Biochemist: This site on a bacterial MarR family transcriptional regulator mixes greasy helical surface with charged side chains. How does a binder cover the one without stranding the other away from water?

The target is: MDIDYDTGYFVTRTARAFMRVAEAQLRPLGLGVAHIPVLVCLAEEGALTQTEIAQRTHVEQPTAAALLQRMDRAGLIERSPDPRDRRATRIRLSARAEKLLPRALELLGQSNDEATAGLSSKEIETLHGLLRRALANLAAMTDEQS

The starting minibinder, of 67 residues, is: RRERLIRFLVRLFKGKTKEQIKRMVSGLREAEAFFGGSSSSDSVASALVDFTPEELEEVVEEVLRNQ

The predicted pose of the binder on its target:
Amino acid sequence: MDIDYDTGYFVTRTARAFMRVAEAQLRPLGLGVAHIPVLVCLAEEGALTQTEIAQRTHVEQPTAAALLQRMDRAGLIERSPDPRDRRATRIRLSARAEKLLPRALELLGQSNDEATAGLSSKEIETLHGLLRRALANLAAMTDEQS
Amino acid sequence: RRERLIRFLVRLFKGKTKEQIKRMVSGLREAEAFFGGSSSSDSVASALVDFTPEELEEVVEEVLRNQ
């Protein structure tokens, strides 16, 4: 590979580093990165069934079931029967999870400042512009295939 | 839609400072980018993914005004 054209390598490594930082930041709260999409969708909607959670977070049912069981044991969700559908269970955030979610989001956002420490505002603006252009090119490739 | 997004964020970030709200909006946008589907979503938070820097600043200011 020509080292001058190794854009995908740097982008991939940077994204993985962001994910590792996120996991480390969330761990003291008793959270993992995989919890965040579930927490956000429940905060937005109030209450959802397991099927609706799986659909909104784009995961398979067994994955959602296992994650929700773990979240239940951690006191992050509350389950109740759906009064309109006896076959369904409604899931909502516990009071503890409602308090933790804003903090979790704050920690995730803080990593942006750290990642660009020492860069000027102009350098950051240029970086973002270049990344937007690359993303648009990649998005065009996938849209053409569908 | 933007009004639904603002109402959600006002509820979620109640009692926070401007700096906290900026970090929280950034964190939410990162989470939506990492875990959002490749197609459109019903989540109002997913709209943050496509916002310009100017739109993000306007969102933060609107959330503050509704505190």

Structural biologist: Every structure and effect on binding here is computed, not measured. Each step is compared with the reference, the best design so far, and replacements are always in the binder.

Biochemist: F34, in helix 2, rests against target M19. What does F34E do to the strength of the complex?

Structural biologist: It is predicted to weaken it greatly. No reliable pose emerges, so new contacts can't be described. A carboxylate probably pays dearly for shedding water beside a nonpolar methionine.

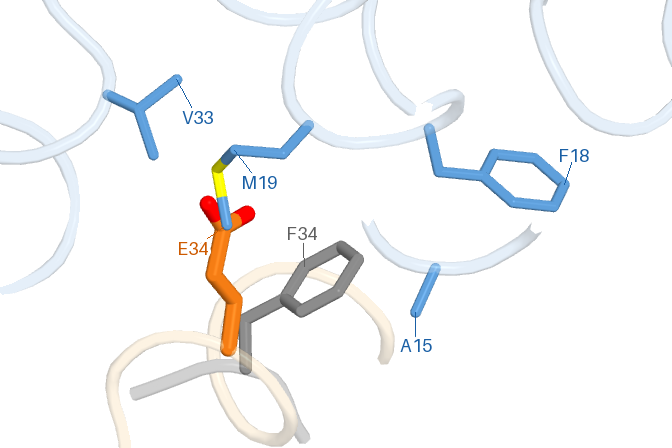
F34E laid onto the earlier pose near target F18, M19 and V33, with the old side chain gray, the new orange and target residues blue. The close-ups each come from a single predicted structure, whose polar contacts are dashed; a bond that most other predictions lack is treated as absent in the text.

Biochemist: F8 in helix 1 meets target A43 and E44, and Q20 in helix 2 meets target E106. After F8M and Q20Y, is binding more or less avid?

Structural biologist: Far less avid, by prediction. The pose changes: M8 has no stable contact, while Y20 touches target P102 and hydrogen bonds to the target's E98 backbone. Losing one ring or adding the other could be responsible.

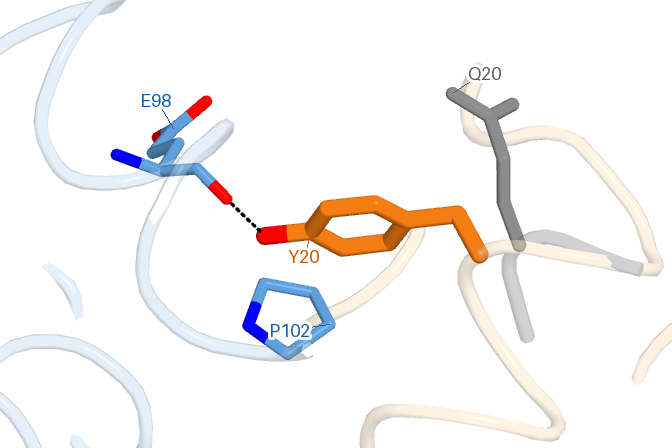
Q20Y near target E98 and P102, with the old binder laid onto the new pose.

Biochemist: M24 in helix 2 covers target P102, L105 and E106, and loop residue S43 hydrogen bonds to target E44. Do M24N and S43K push affinity up or down?

Structural biologist: Down, in the model. N24 loses target P102, K43 trades the hydrogen bond for contact with target C41 and R56, and binder D42 gains a backbone hydrogen bond to R56. An amide beside leucine, or lysine beside arginine, may be the cost.

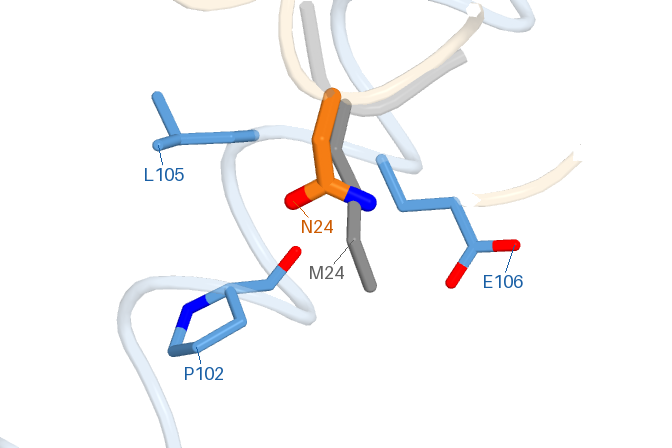
M24N beside target P102, L105 and E106.

Biochemist: Loop residue G37 grazes target H58. Does G37L hurt binding?

Structural biologist: No, predicted binding is essentially unchanged. L37 lies against target T57 and H58, and binder F8, A31 and F35 pick up target V40, I36 and A34, respectively. The added contacts bring no evident benefit, and ties aren't carried forward.

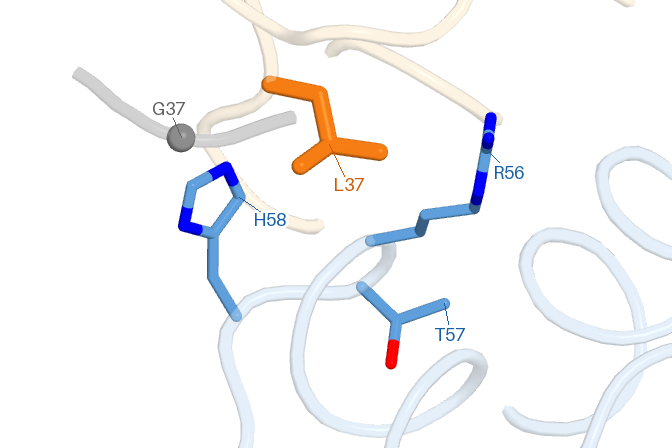
G37L beside target R56, T57 and H58.

Biochemist: T52, in a loop, has no lasting target contact. Is the T52Y version a better binder than the reference?

Structural biologist: No, they're computed to be on par. Tyrosine finds no partner either, and binder R23 loses its salt bridge to target E106 without apparent cost.

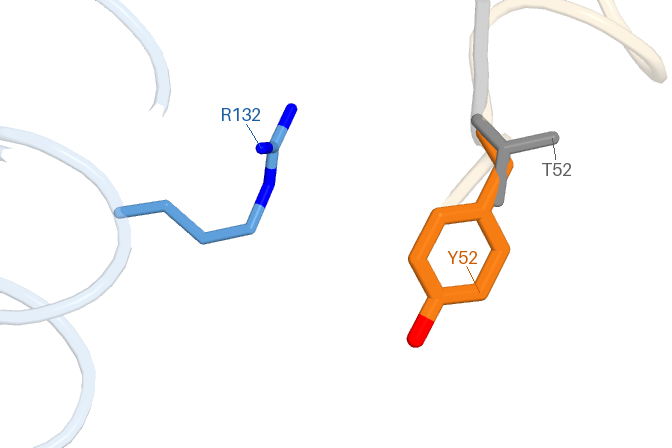
T52Y with target R132.

Biochemist: Loop residue D42 brushes target E44 and R56. What does D42S do to the complex's strength?

Structural biologist: Nothing notable is predicted. S42 only brushes R56, and binder F8, A31 and F35 gain the same contacts as with G37L. The charge seems dispensable here.

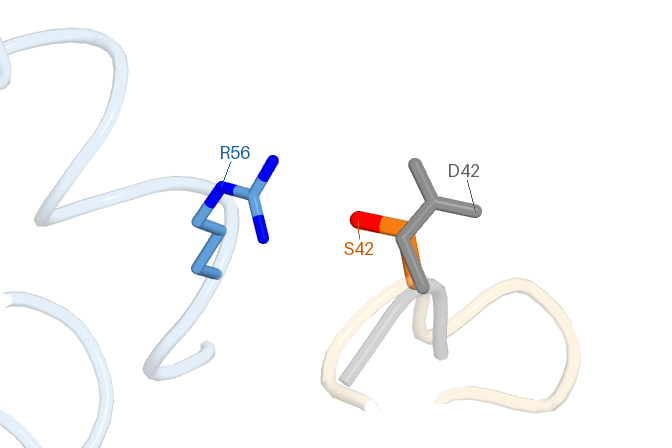
D42S beside target R56.

Biochemist: E30 in helix 2 lightly touches target F18, L108, S111 and N112. After E30M, does the binder hold on more or less avidly?

Structural biologist: More avidly, the prediction suggests. M30 settles against target F18 and L108. A flexible nonpolar chain probably suits these greasy neighbours better than a carboxylate. E30M enters the reference.

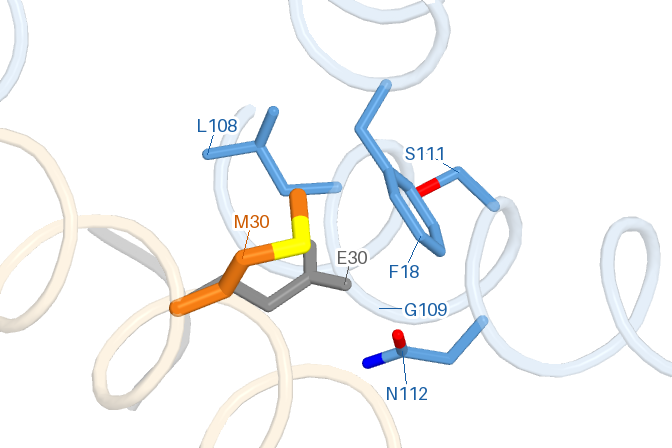
E30M among target F18, L108, S111 and N112.

Biochemist: G27 in helix 2 skims target L105, L108 and G109, and loop residue S43 now only skims target E44. Which way do G27Y and S43Y move affinity?

Structural biologist: Sharply down, as modelled. Y27 meets target L108, and Y43 meets target V40, C41 and E44. Binder L12 shifts from target P102 to L105, and target E106 exchanges binder R23 for K16 and Q20. Added bulk may disturb the fit, but neither tyrosine can be blamed alone.

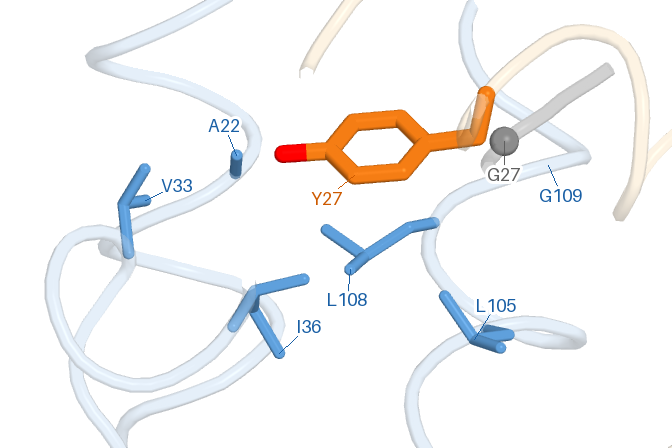
G27Y among target V33, I36, L105, L108 and G109.

Biochemist: L12 in helix 1 leans on target L101 and P102, while E32 in helix 2 hardly reaches target V40. Do L12A and E32D hurt binding?

Structural biologist: Yes, they hurt predicted binding. A12 merely grazes P102, and D32 has no stable partner. Binder S26 loses its hydrogen bond to target N112, although binder F34 gains target A22 and V33. Lost leucine packing is a plausible cause, but it isn't isolated.

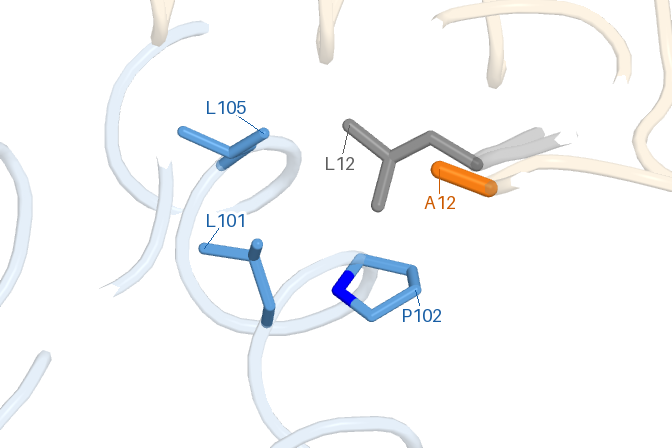
L12A beside target L101, P102 and L105.

Biochemist: Back to helix 2, where F34 touches target M19. Does the F34M version bind better than the reference?

Structural biologist: No, the predictions are level. M34 keeps that contact. Given the glutamate result, this position seems to need nonpolar character more than a ring.

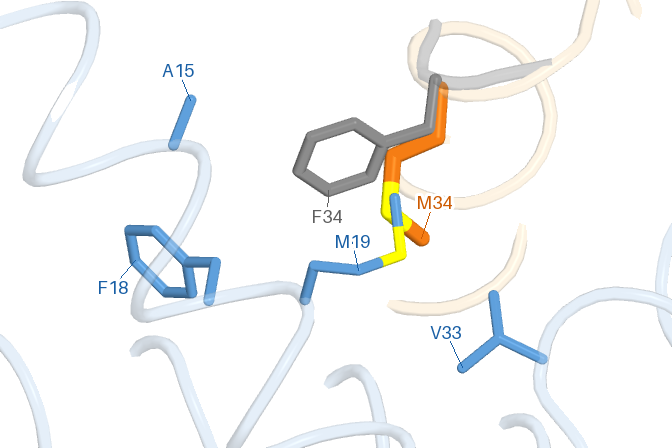
F34M near target A15, F18, M19 and V33.

Biochemist: Loop residue S39 just reaches target H58. How does S39D affect the strength of the complex?

Structural biologist: Not notably, in the model. D39 makes no persistent contact, so its charge probably stays in water.

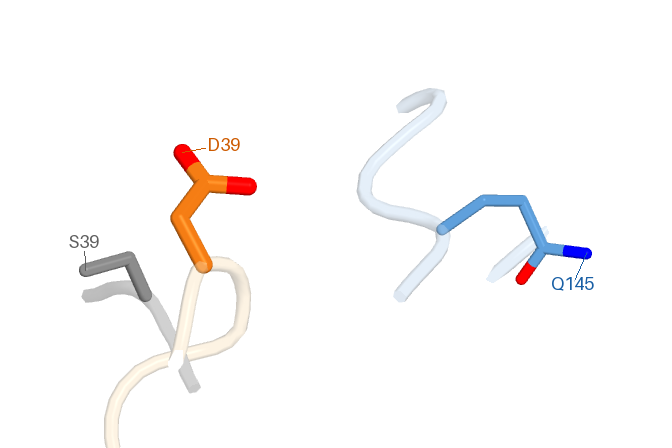
S39D with target Q145, the old binder laid onto the new pose.

Biochemist: A45 in helix 3 grazes target V40 and E44, and loop residue F51 has no regular target partner. After A45V and F51L, is binding more or less avid?

Structural biologist: Apparently neither; computed binding looks unchanged. V45 sits against target V40, L51 stays unengaged, and binder L12 loses target P102. Gain and loss may cancel.

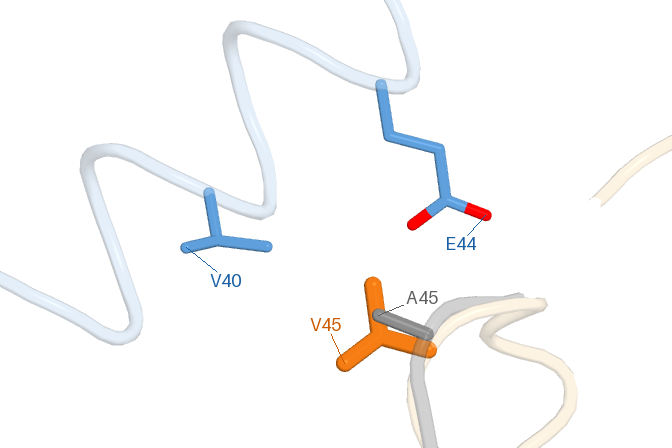
A45V beside target V40 and E44.

Biochemist: F34 in helix 2 contacts target M19, and loop residue S41 brushes target H58. Do F34M and S41P together raise or lower affinity?

Structural biologist: Neither, the prediction suggests. M34 again holds M19, while P41 has no lasting contact. This loop position apparently tolerates proline's restricted backbone.

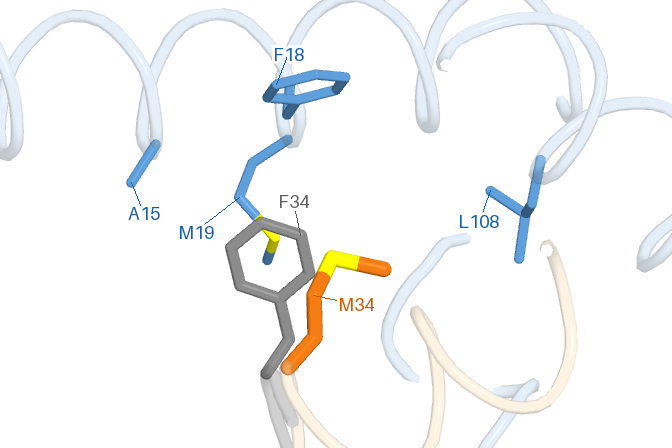
F34M near target A15, F18, M19 and L108.

Biochemist: L28 in helix 2 spans target V40 and L105. Does L28W harm binding?

Structural biologist: No, modelled binding is about the same. W28 keeps both partners. Binder Q20 gains a hydrogen bond to target E106, R23 a salt bridge to target D113, and E32 contact with target P37. However, binder L12 and F13 lose target P102 and L105, respectively, so the larger ring seems merely to redistribute contacts.

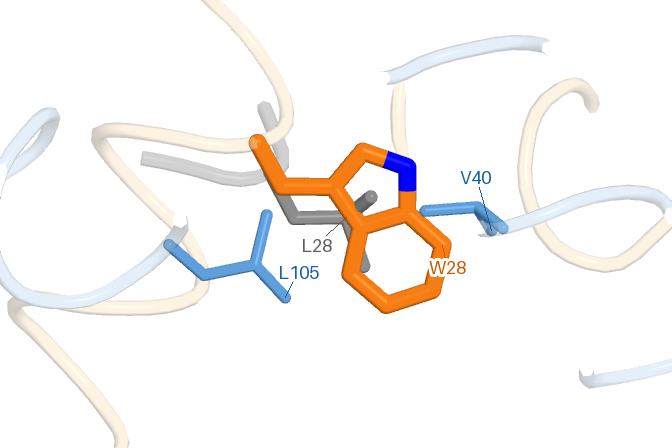
L28W beside target V40 and L105.

Biochemist: Loop residue K16 skims target P102, and M24 in helix 2 covers target P102, L105 and E106. Is the version with K16M and M24A a better binder than the reference?

Structural biologist: Yes, it's predicted to be better. M16 only brushes P102 and E106, and A24 retains L105 and E106. Binder F13 gains target P102, while M30 loses target L108. Alanine favors helices and may make room for F13, but the credit belongs to the pair. Both join E30M in the reference.

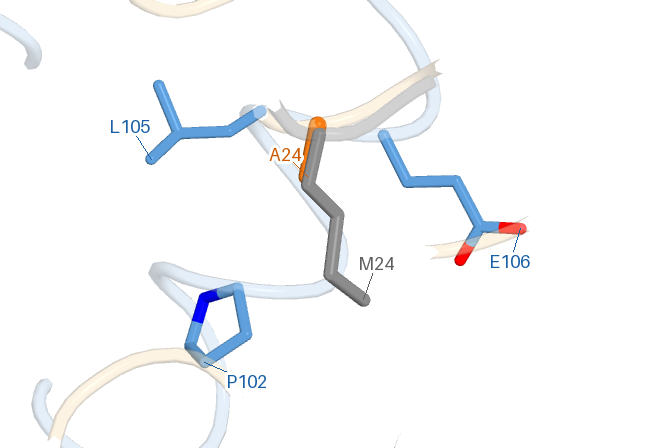
M24A beside target P102, L105 and E106.

Biochemist: In this reference, loop residue S39 has no stable target contact. What does S39D do to the complex now?

Structural biologist: Nothing notable to its predicted strength. Aspartate is equally unattached, presumably facing solvent.

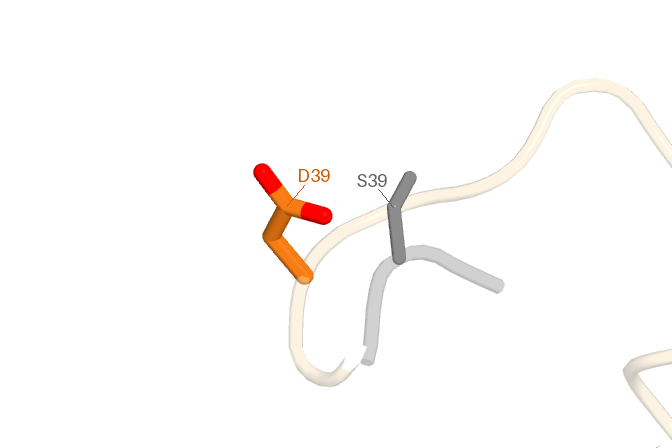
S39D, with no target residue close enough to draw.

Biochemist: I21 in helix 2 lacks a target partner, while V44 in helix 3 touches target E44 and hydrogen bonds to it through the binder backbone. After I21V and V44P, is binding tighter or looser?

Structural biologist: Apparently neither, as computed. V21 stays unengaged. P44 keeps the contact but loses the bond, as proline has no amide hydrogen. The backbone of binder A45 bonds to target E44 instead, perhaps compensating, though binder E32 brings a like charge near that glutamate.

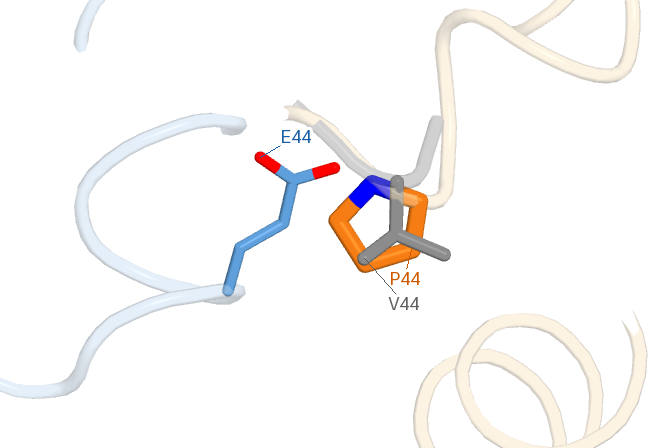
V44P beside target E44.

Biochemist: G27 in helix 2 lies just within reach of target L105, L108 and G109. Does G27A push affinity up or down?

Structural biologist: Down, by prediction. A27 presses on L105 and L108, binder M16 gains target P102, and binder R23 gains target G109 and a salt bridge to target D113. Those gains don't explain the decline. Taken with the tyrosine result, it suggests that glycine lets the helices approach closely.

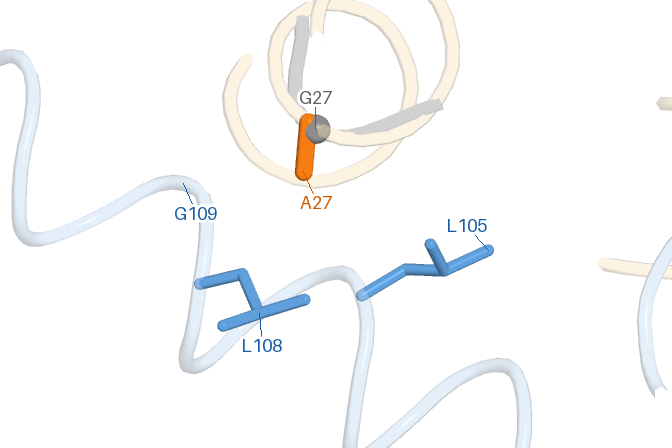
G27A beside target L105, L108 and G109.

Biochemist: In the loop, G37 now makes a backbone hydrogen bond to target H58, and S39 has no steady partner. Do G37L and S39D hurt binding?

Structural biologist: No, expected binding is essentially unchanged. L37 swaps that bond for contact with target T57, and D39 grazes H58. It may be an even trade.

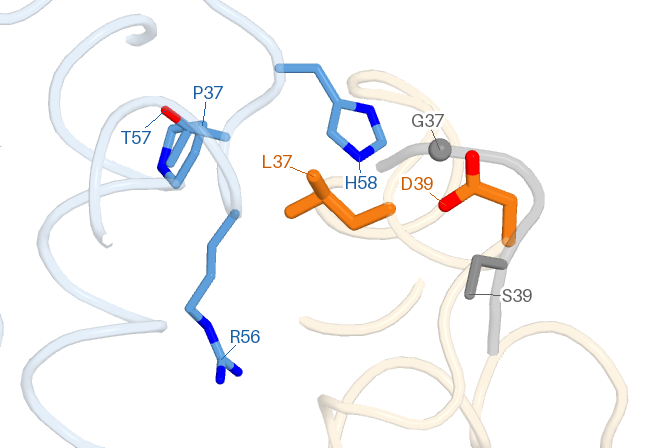
G37L and S39D near target P37, R56, T57 and H58.

Biochemist: Which design is best overall?

Structural biologist: The one carrying K16M, M24A and E30M. It is predicted to bind far better than the start, with a confidently modelled interface.

Its sequence is: RRERLIRFLVRLFKGMTKEQIKRAVSGLRMAEAFFGGSSSSDSVASALVDFTPEELEEVVEEVLRNQ

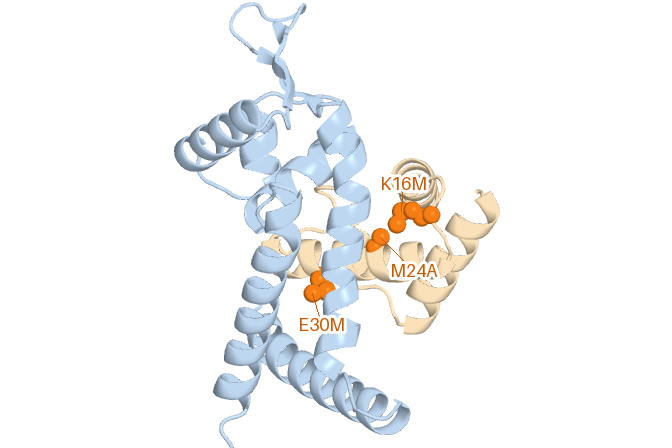
The whole final complex, with the target pale blue, the binder pale orange and side chains that differ from the start as orange spheres.

Biochemist: So what does this target want from a binder?

Structural biologist: The predictions favor a nonpolar face on helices 1 and 2. Binder F8 covers target A43 and E44, L12 and F13 cover the target's L101, P102 and L105 patch, and L28 spans target V40 and L105. Binder M30 meets target F18, F34 meets target M19, and F35 meets target V33 and P37. Methionine serves equally at binder position 34, as does tryptophan at 28. Small residues are favored between these anchors: glycine at 27, and alanine at 24 when paired with M16.

Polar contacts complete the modelled interface. Binder R23 forms a salt bridge with target E106, while hydrogen bonds join binder R11 to the target's A43 backbone, S26 to target N112, and the V44 backbone to target E44. Binder G37 and D42 bond to the target around R56 and H58, though loop replacements from 37 to 42 make little difference.

The predictions argue against acidic side chains at binder positions 30 and 34, and against enlarging G27. From paired replacements, and so less certainly, they also discourage trimming F8 or L12, placing asparagine at 24, or adding bulk at 20 or 43. Extra contacts alone don't ensure better predicted binding; each side chain's size and polarity need to suit its neighbours.